A binder for this site on cytidine deaminase from a Clostridiaceae bacterium had to meet a mixed surface, with charged helix side chains lying beside hydrophobic residues from strands and loops. The chemical problem was to cover the greasy parts without stranding the charges. All structures and binding effects described here came from computation, and none was measured.

The target sequence: MTRDLLIERAREAAERAYAPYSGFKVGAALLTANQKVFSGCNVENASYGATVCAERAAVCAAVAHGENSFTQIAVVALSAGQLQLAHPCGICRQVLAEFASPDLLIHLLDPDEGLQTLRFGDIFPLAFEL

The starting nanobody, numbered sequentially rather than by an antibody scheme: QVQLQESGGGLVQAGGSLRLSCAASGSDISLYVTTWYRQAPGKQREWVATMFTAGSTYYASSVEGRFTLSRDNAKNTVYLQMNSLKPEDTAVYYCNLEDDDDSYWGQGTQVTVSS

This design was the first reference. Its CDR2 lay against the target helix bearing Asp4, Ile7, Glu8 and Arg11, while its framework met the stretch from Pro111 to Gly114 and its CDR3 reached Met1 and Arg3.

Given tryptophan in place of Tyr58, arginine in place of Glu98 and asparagine in place of Asp100, the model expected greatly diminished binding. No reliable pose emerged. In CDR2, Tyr58 had hydrogen-bonded to target Glu8 and Arg11 and packed against Leu83 and Leu109. In CDR3, Glu98 had paired with target Arg3, so charge reversal may have added repulsion.

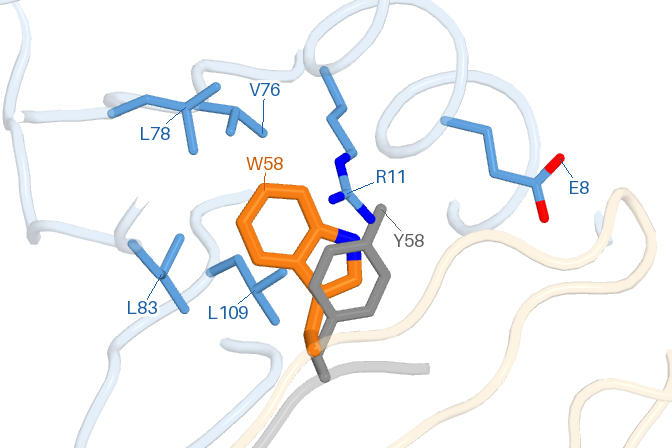
Tryptophan (new side chain, orange) in place of Tyr58 (old, gray), with target residues including Glu8, Arg11, Leu83 and Leu109 in blue. Throughout, dashed lines are the polar contacts of just the one model drawn; the text follows the consensus of the predictions, so the two can differ.

The variant with leucine in place of Thr53, arginine in place of Tyr58 and glutamate in place of Asp100 was dropped, with far worse predicted binding. It had no dependable placement. Leucine could not reproduce the side-chain hydrogen bond from Thr53 to target Asp4, and arginine plausibly clashed in charge with target Arg11.

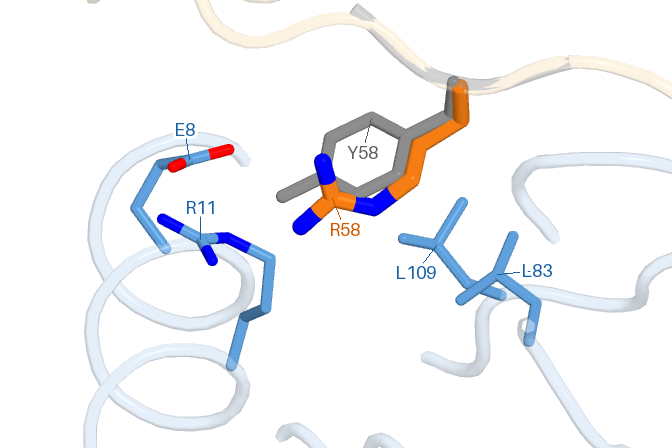
Arginine in place of Tyr58, laid onto the earlier pose, with target Glu8, Arg11, Leu83 and Leu109.

There was reason to expect that arginine in place of Leu31, with phenylalanine in place of both Tyr59 and Asp100, made binding much weaker. The pose became uncertain. Leu31 in CDR1 had made no steady contact, Tyr59 had only grazed target Pro111, and Asp100 had rested on Met1, so the old contacts did little to explain this.

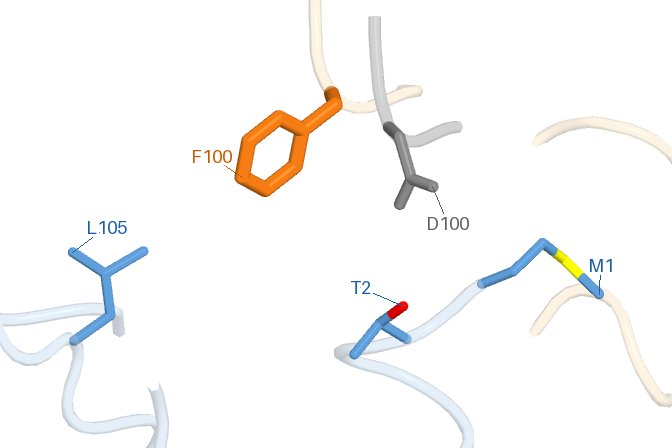
Phenylalanine in place of Asp100, with target Met1, Thr2 and Leu105.

Our model estimated that alanine in place of Val33, leucine in place of Ala54 and phenylalanine in place of Tyr58 boosted binding, and this became the reference. Phe58 gave up the tyrosine's hydrogen bonds but kept its packing and added target Ile7, suggesting that a plain ring suited this hydrophobic patch. Leu54 newly touched target Leu5 and Glu8, and the Thr57 backbone gained a hydrogen bond to Arg11. Ala33 stayed marginal. The credit could not be divided among the mutations.

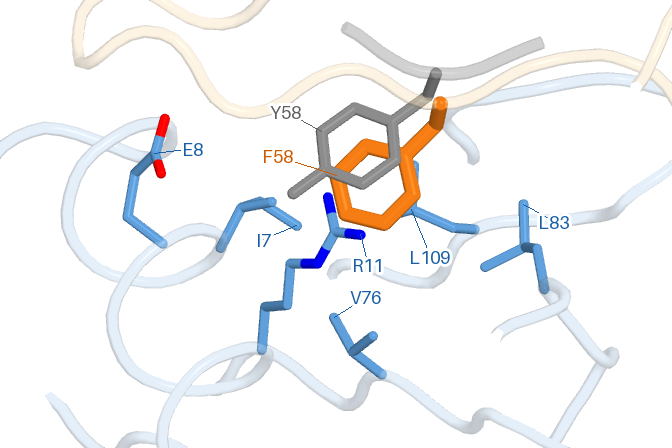
Phenylalanine in place of Tyr58, with target Ile7, Glu8, Arg11, Val76, Leu83 and Leu109.

Given tyrosine in place of Phe52, the model expected essentially unaltered binding, and the reference stood. This CDR2 ring stayed on target Asp4 and Ile7 but exchanged Leu109 and Leu115 for Glu8, perhaps because the hydroxyl preferred more polar surroundings. Neighboring Thr53 lost its hold on Asp4.

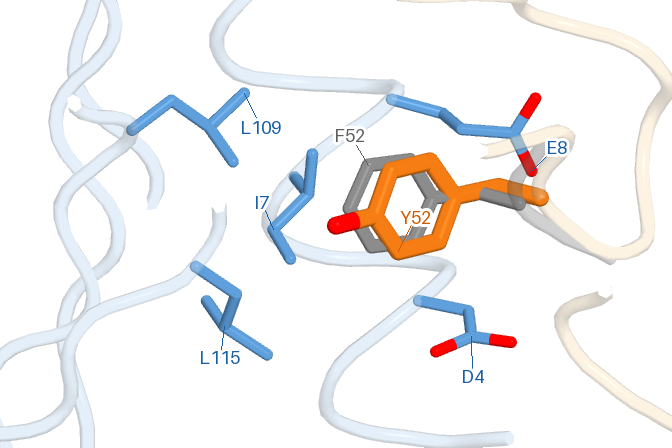
Tyrosine in place of Phe52, with target Asp4, Ile7, Glu8, Leu109 and Leu115.

The variant with histidine in place of Gly55, tryptophan in place of Phe58 and glutamate in place of Asp100 was discarded, predicted to bind far worse. Trp58 reached target Leu78 but left Ile7. The backbone hydrogen bonds from position 55 to target Glu8 and from Thr57 to Arg11 disappeared, although Glu100 picked up Met1. The larger ring may have pushed CDR2 out of register.

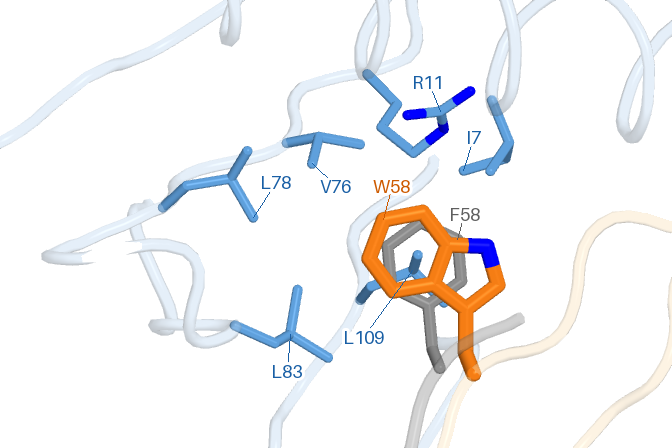
Tryptophan in place of Phe58, with target Ile7, Arg11, Val76, Leu78, Leu83 and Leu109.

There was reason to expect that lysine in place of Thr53 made binding weaker, so it was set aside. Threonine had held target Asp4 through backbone and side-chain hydrogen bonds, whereas lysine only brushed Met1 and Asp4. In this setting, an opposite charge apparently did not replace a short, well-placed polar group.

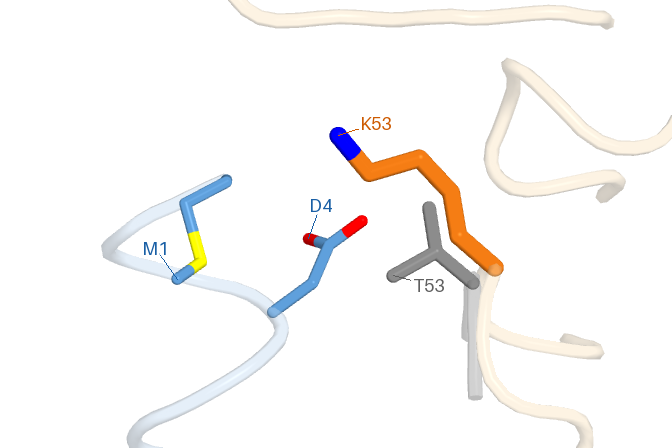
Lysine in place of Thr53, with target Met1 and Asp4.

Our model estimated that isoleucine in place of both Thr57 and Phe58, with serine in place of Asp100, sharply diminished binding. No convincing complex formed. Thr57 had bonded through its backbone, which isoleucine could in principle still do, so losing the broad ring over target Ile7, Leu83 and Leu109 was a likelier cause.

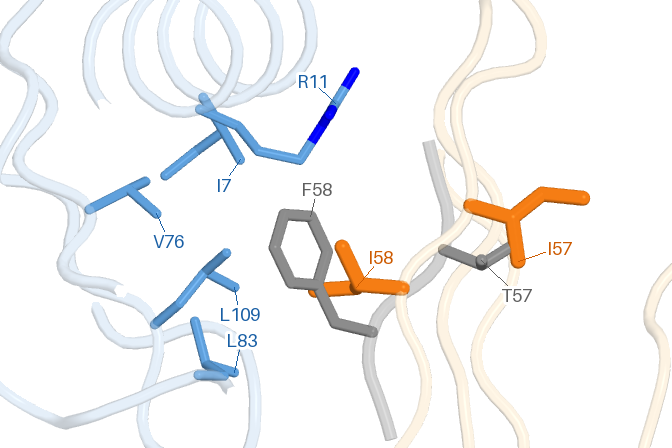
Isoleucine in place of Phe58 and Thr57, with target Ile7, Arg11, Val76, Leu83 and Leu109.

Given arginine in place of Gly55, the model expected about the same binding, and the reference was retained. The glycine's backbone hydrogen bond to target Glu8 vanished and arginine found no steady partner. That bond seemed dispensable here.

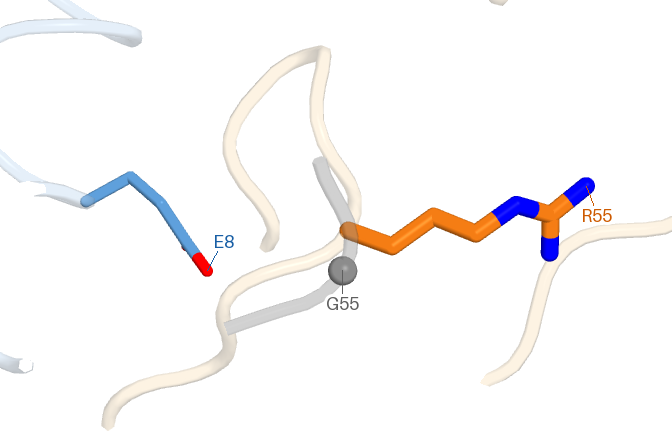
Arginine in place of Gly55, with target Glu8.

The variant combining tyrosine in place of Phe52, lysine in place of Thr53 and arginine in place of Gly55 was kept as the reference, with better predicted binding. Tyr52 again lay on target Asp4, Ile7 and Glu8, but Lys53 now packed against Met1 and the Arg55 backbone bonded to Glu8. Binder Trp47 gained target Leu83, and Asp100 engaged Met1.

None of these mutations had helped alone. Since tyrosine already detached Thr53 from Asp4, replacing the threonine may have cost less in its company. Added positive charge may also have suited the acidic helix face, though neither new basic residue formed a salt bridge.

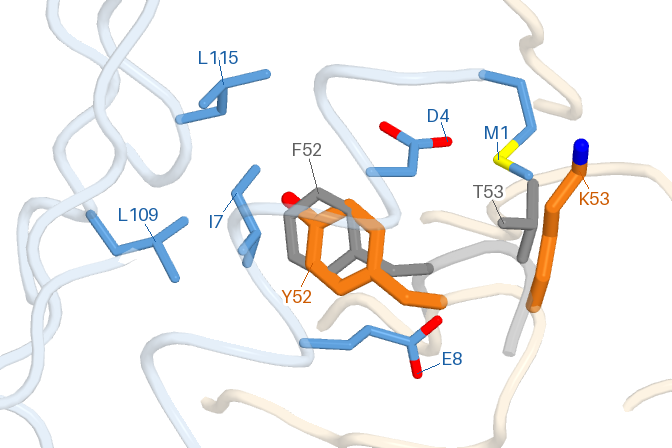
Tyrosine in place of Phe52 and lysine in place of Thr53, with target Met1, Asp4, Ile7, Glu8, Leu109 and Leu115.

There was reason to expect that serine in place of Tyr52 made binding much weaker. The nanobody no longer had a well-defined position. Serine kept a hydroxyl but could not span target Asp4, Ile7 and Glu8, which pointed to the ring's bulk as the important feature.

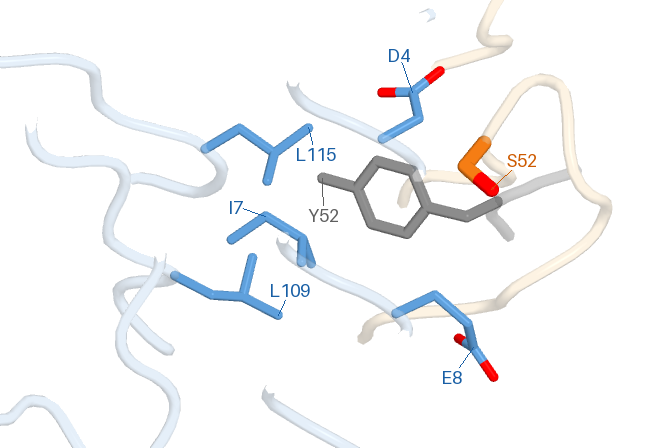
Serine in place of Tyr52, with target Asp4, Ile7, Glu8, Leu109 and Leu115.

Our model estimated that tyrosine in place of both Phe58 and Glu98, with glycine in place of Asp100, greatly diminished binding. The placement was unreliable. Phe58 had by now also covered target Val76, and a hydroxyl may have fitted poorly there. However, the starting design had accommodated Tyr58, and the CDR3 mutations removed acidic groups near target Met1 and Arg3, so the cause remained open.

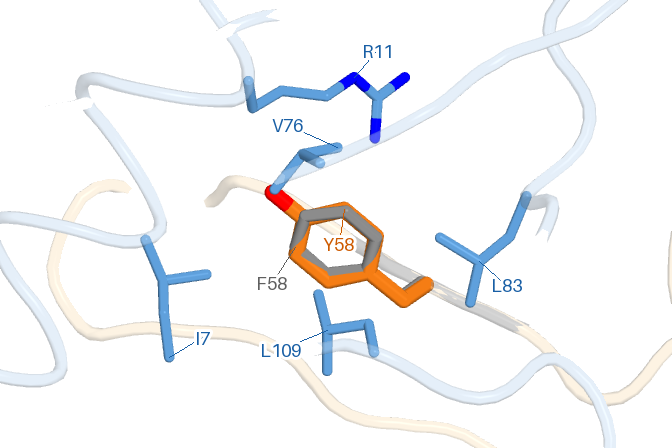
Tyrosine in place of Phe58, laid onto the earlier pose, with target Ile7, Arg11, Val76, Leu83 and Leu109.

Given isoleucine in place of Asp99, the model expected improved binding, and this variant became the reference. Neither residue made steady contact with the target, and Asp100 actually lost its hold on Met1. The contacts did not explain the gain, which might have reflected CDR3 shape or reduced negative charge.

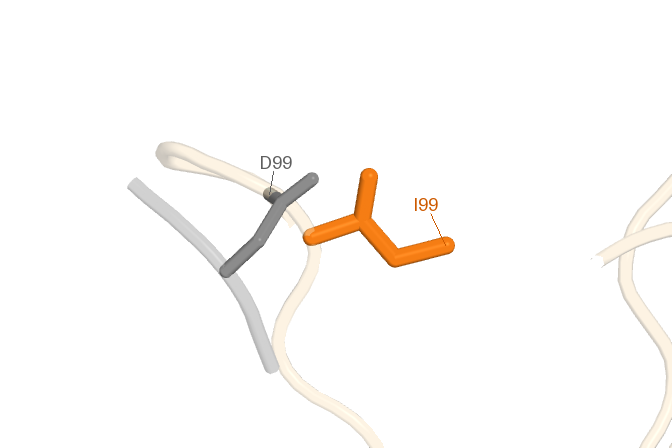
Isoleucine in place of Asp99, with no target residue close enough to be drawn.

The variant with threonine in place of Lys53, alanine in place of Leu54 and glycine in place of Arg55 was dropped, with worse predicted binding. These reversions gave Thr53 a hydrogen bond to target Glu8, but position 54 stopped packing there and position 55 lost its backbone bond. Phe58 also slipped off target Val76. The longer side chains seemed collectively to seat the loop better.

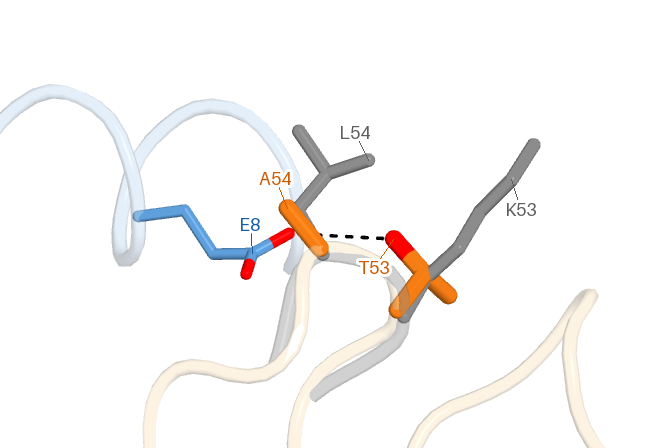
Alanine in place of Leu54 and threonine in place of Lys53, with target Glu8.

There was reason to expect that arginine in place of Tyr52, valine in place of Thr57 and phenylalanine in place of Asp100 made binding far weaker. No trustworthy pose remained. Arginine might have complemented target Asp4 and Glu8, but it was probably a poor substitute for a ring against Ile7.

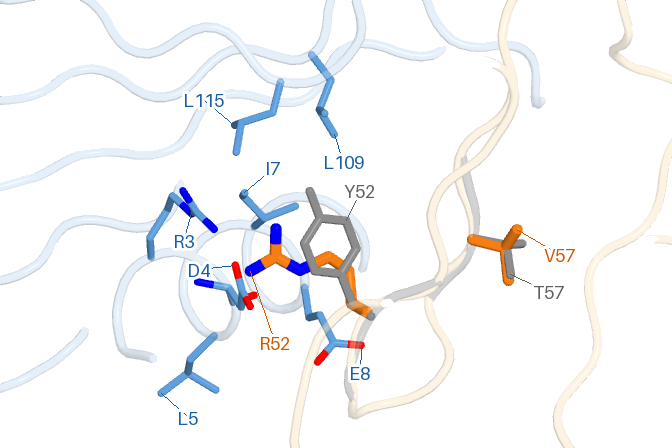
Arginine in place of Tyr52 and valine in place of Thr57, laid onto the earlier pose, with target residues including Asp4, Ile7 and Glu8.

Our model estimated that methionine in place of both Tyr52 and Tyr59, with isoleucine in place of Thr57, severely diminished binding. The docking was uncertain. Tyr59 had only skimmed target Leu83 and Pro111, while Tyr52 had lain firmly on the helix. Flexible methionine may have lacked the shape needed at 52, though every replacement of Thr57 had also accompanied a large predicted loss.

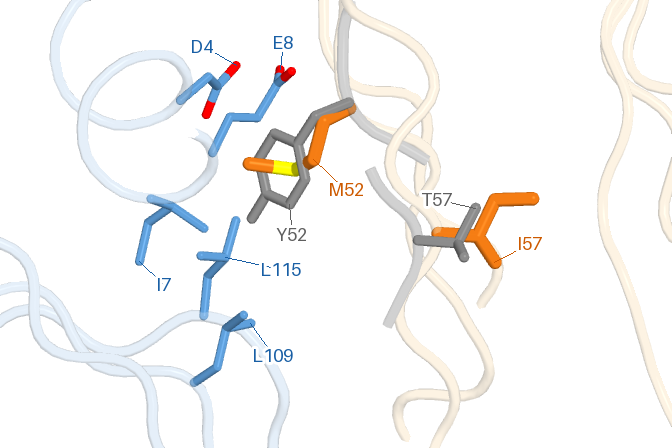
Methionine in place of Tyr52 and isoleucine in place of Thr57, with target Asp4, Ile7, Glu8, Leu109 and Leu115.

Given leucine in place of Tyr52, proline in place of Leu54 and arginine in place of Tyr59, the model expected much poorer binding. It found no settled arrangement. Besides the loss of the ring at 52, proline lacked an amide hydrogen and so probably broke the backbone bond between position 54 and target Glu8.

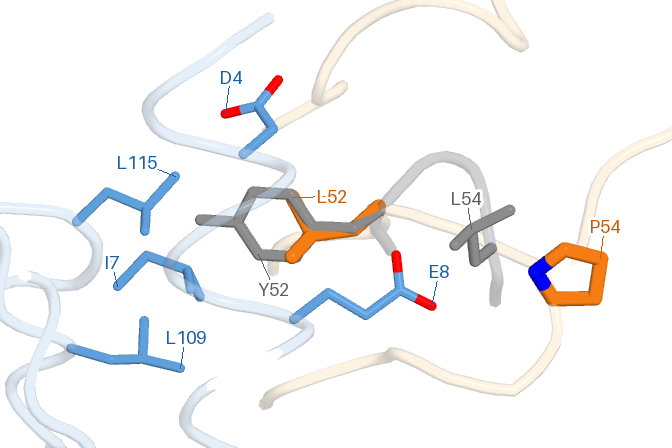
Leucine in place of Tyr52 and proline in place of Leu54, with target Asp4, Ile7, Glu8, Leu109 and Leu115.

The variant with leucine in place of Ser56, methionine in place of Phe58 and serine in place of Tyr59 was rejected, predicted to bind far worse. Its pose could not be established. Ser56 had gripped target Glu8 through both backbone and hydroxyl. Leucine removed that hydroxyl while methionine removed the ring from the hydrophobic patch, and either might have sufficed.

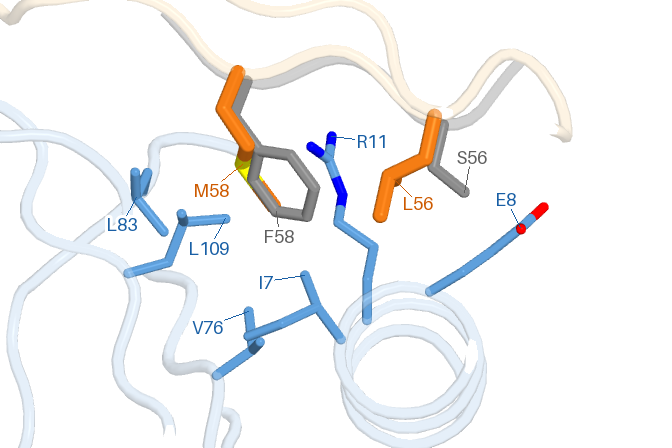
Methionine in place of Phe58 and leucine in place of Ser56, with target Ile7, Glu8, Arg11, Val76, Leu83 and Leu109.

The best design carried Ala33, Tyr52, Lys53, Leu54, Arg55, Phe58 and Ile99. It had a confidently modelled interface and was predicted to bind far better than the start.

Its sequence: QVQLQESGGGLVQAGGSLRLSCAASGSDISLYATTWYRQAPGKQREWVATMYKLRSTFYASSVEGRFTLSRDNAKNTVYLQMNSLKPEDTAVYYCNLEIDDDSYWGQGTQVTVSS

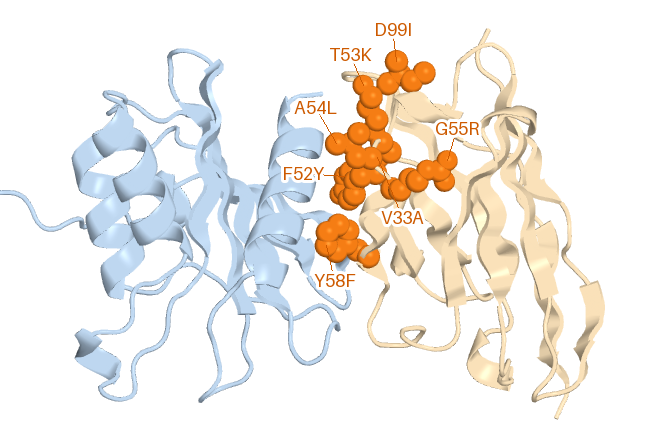
The final complex, with target in pale blue, binder in pale orange and side chains that differ from the start as orange spheres.

The predictions favored an interface carried by CDR2, with an aromatic ring at binder position 52 against target Asp4, Ile7 and Glu8, and phenylalanine at 58 over Ile7, Arg11, Val76, Leu83 and Leu109. Between them, the backbone of 54 to 56 and a small hydroxyl side chain at 56 held Glu8, while the Thr57 backbone held Arg11. Lys53 and Arg55 were favored together with Tyr52, but not singly. Framework Trp47, Ser61 and Glu64, never varied, supported the contact around target Gln82, Leu83 and Pro111 to Gly114. In CDR3, Glu98 paired with target Arg3, and isoleucine was preferred to aspartate at 99.

The predictions disfavored nonaromatic residues at 52, bulkier, charged or aliphatic residues at 58, and proline at 54. Replacing Ser56, Thr57, Tyr59, Glu98 or Asp100 also accompanied large predicted losses. Apart from serine at 52, these warnings rested on combined mutations and were correspondingly less certain.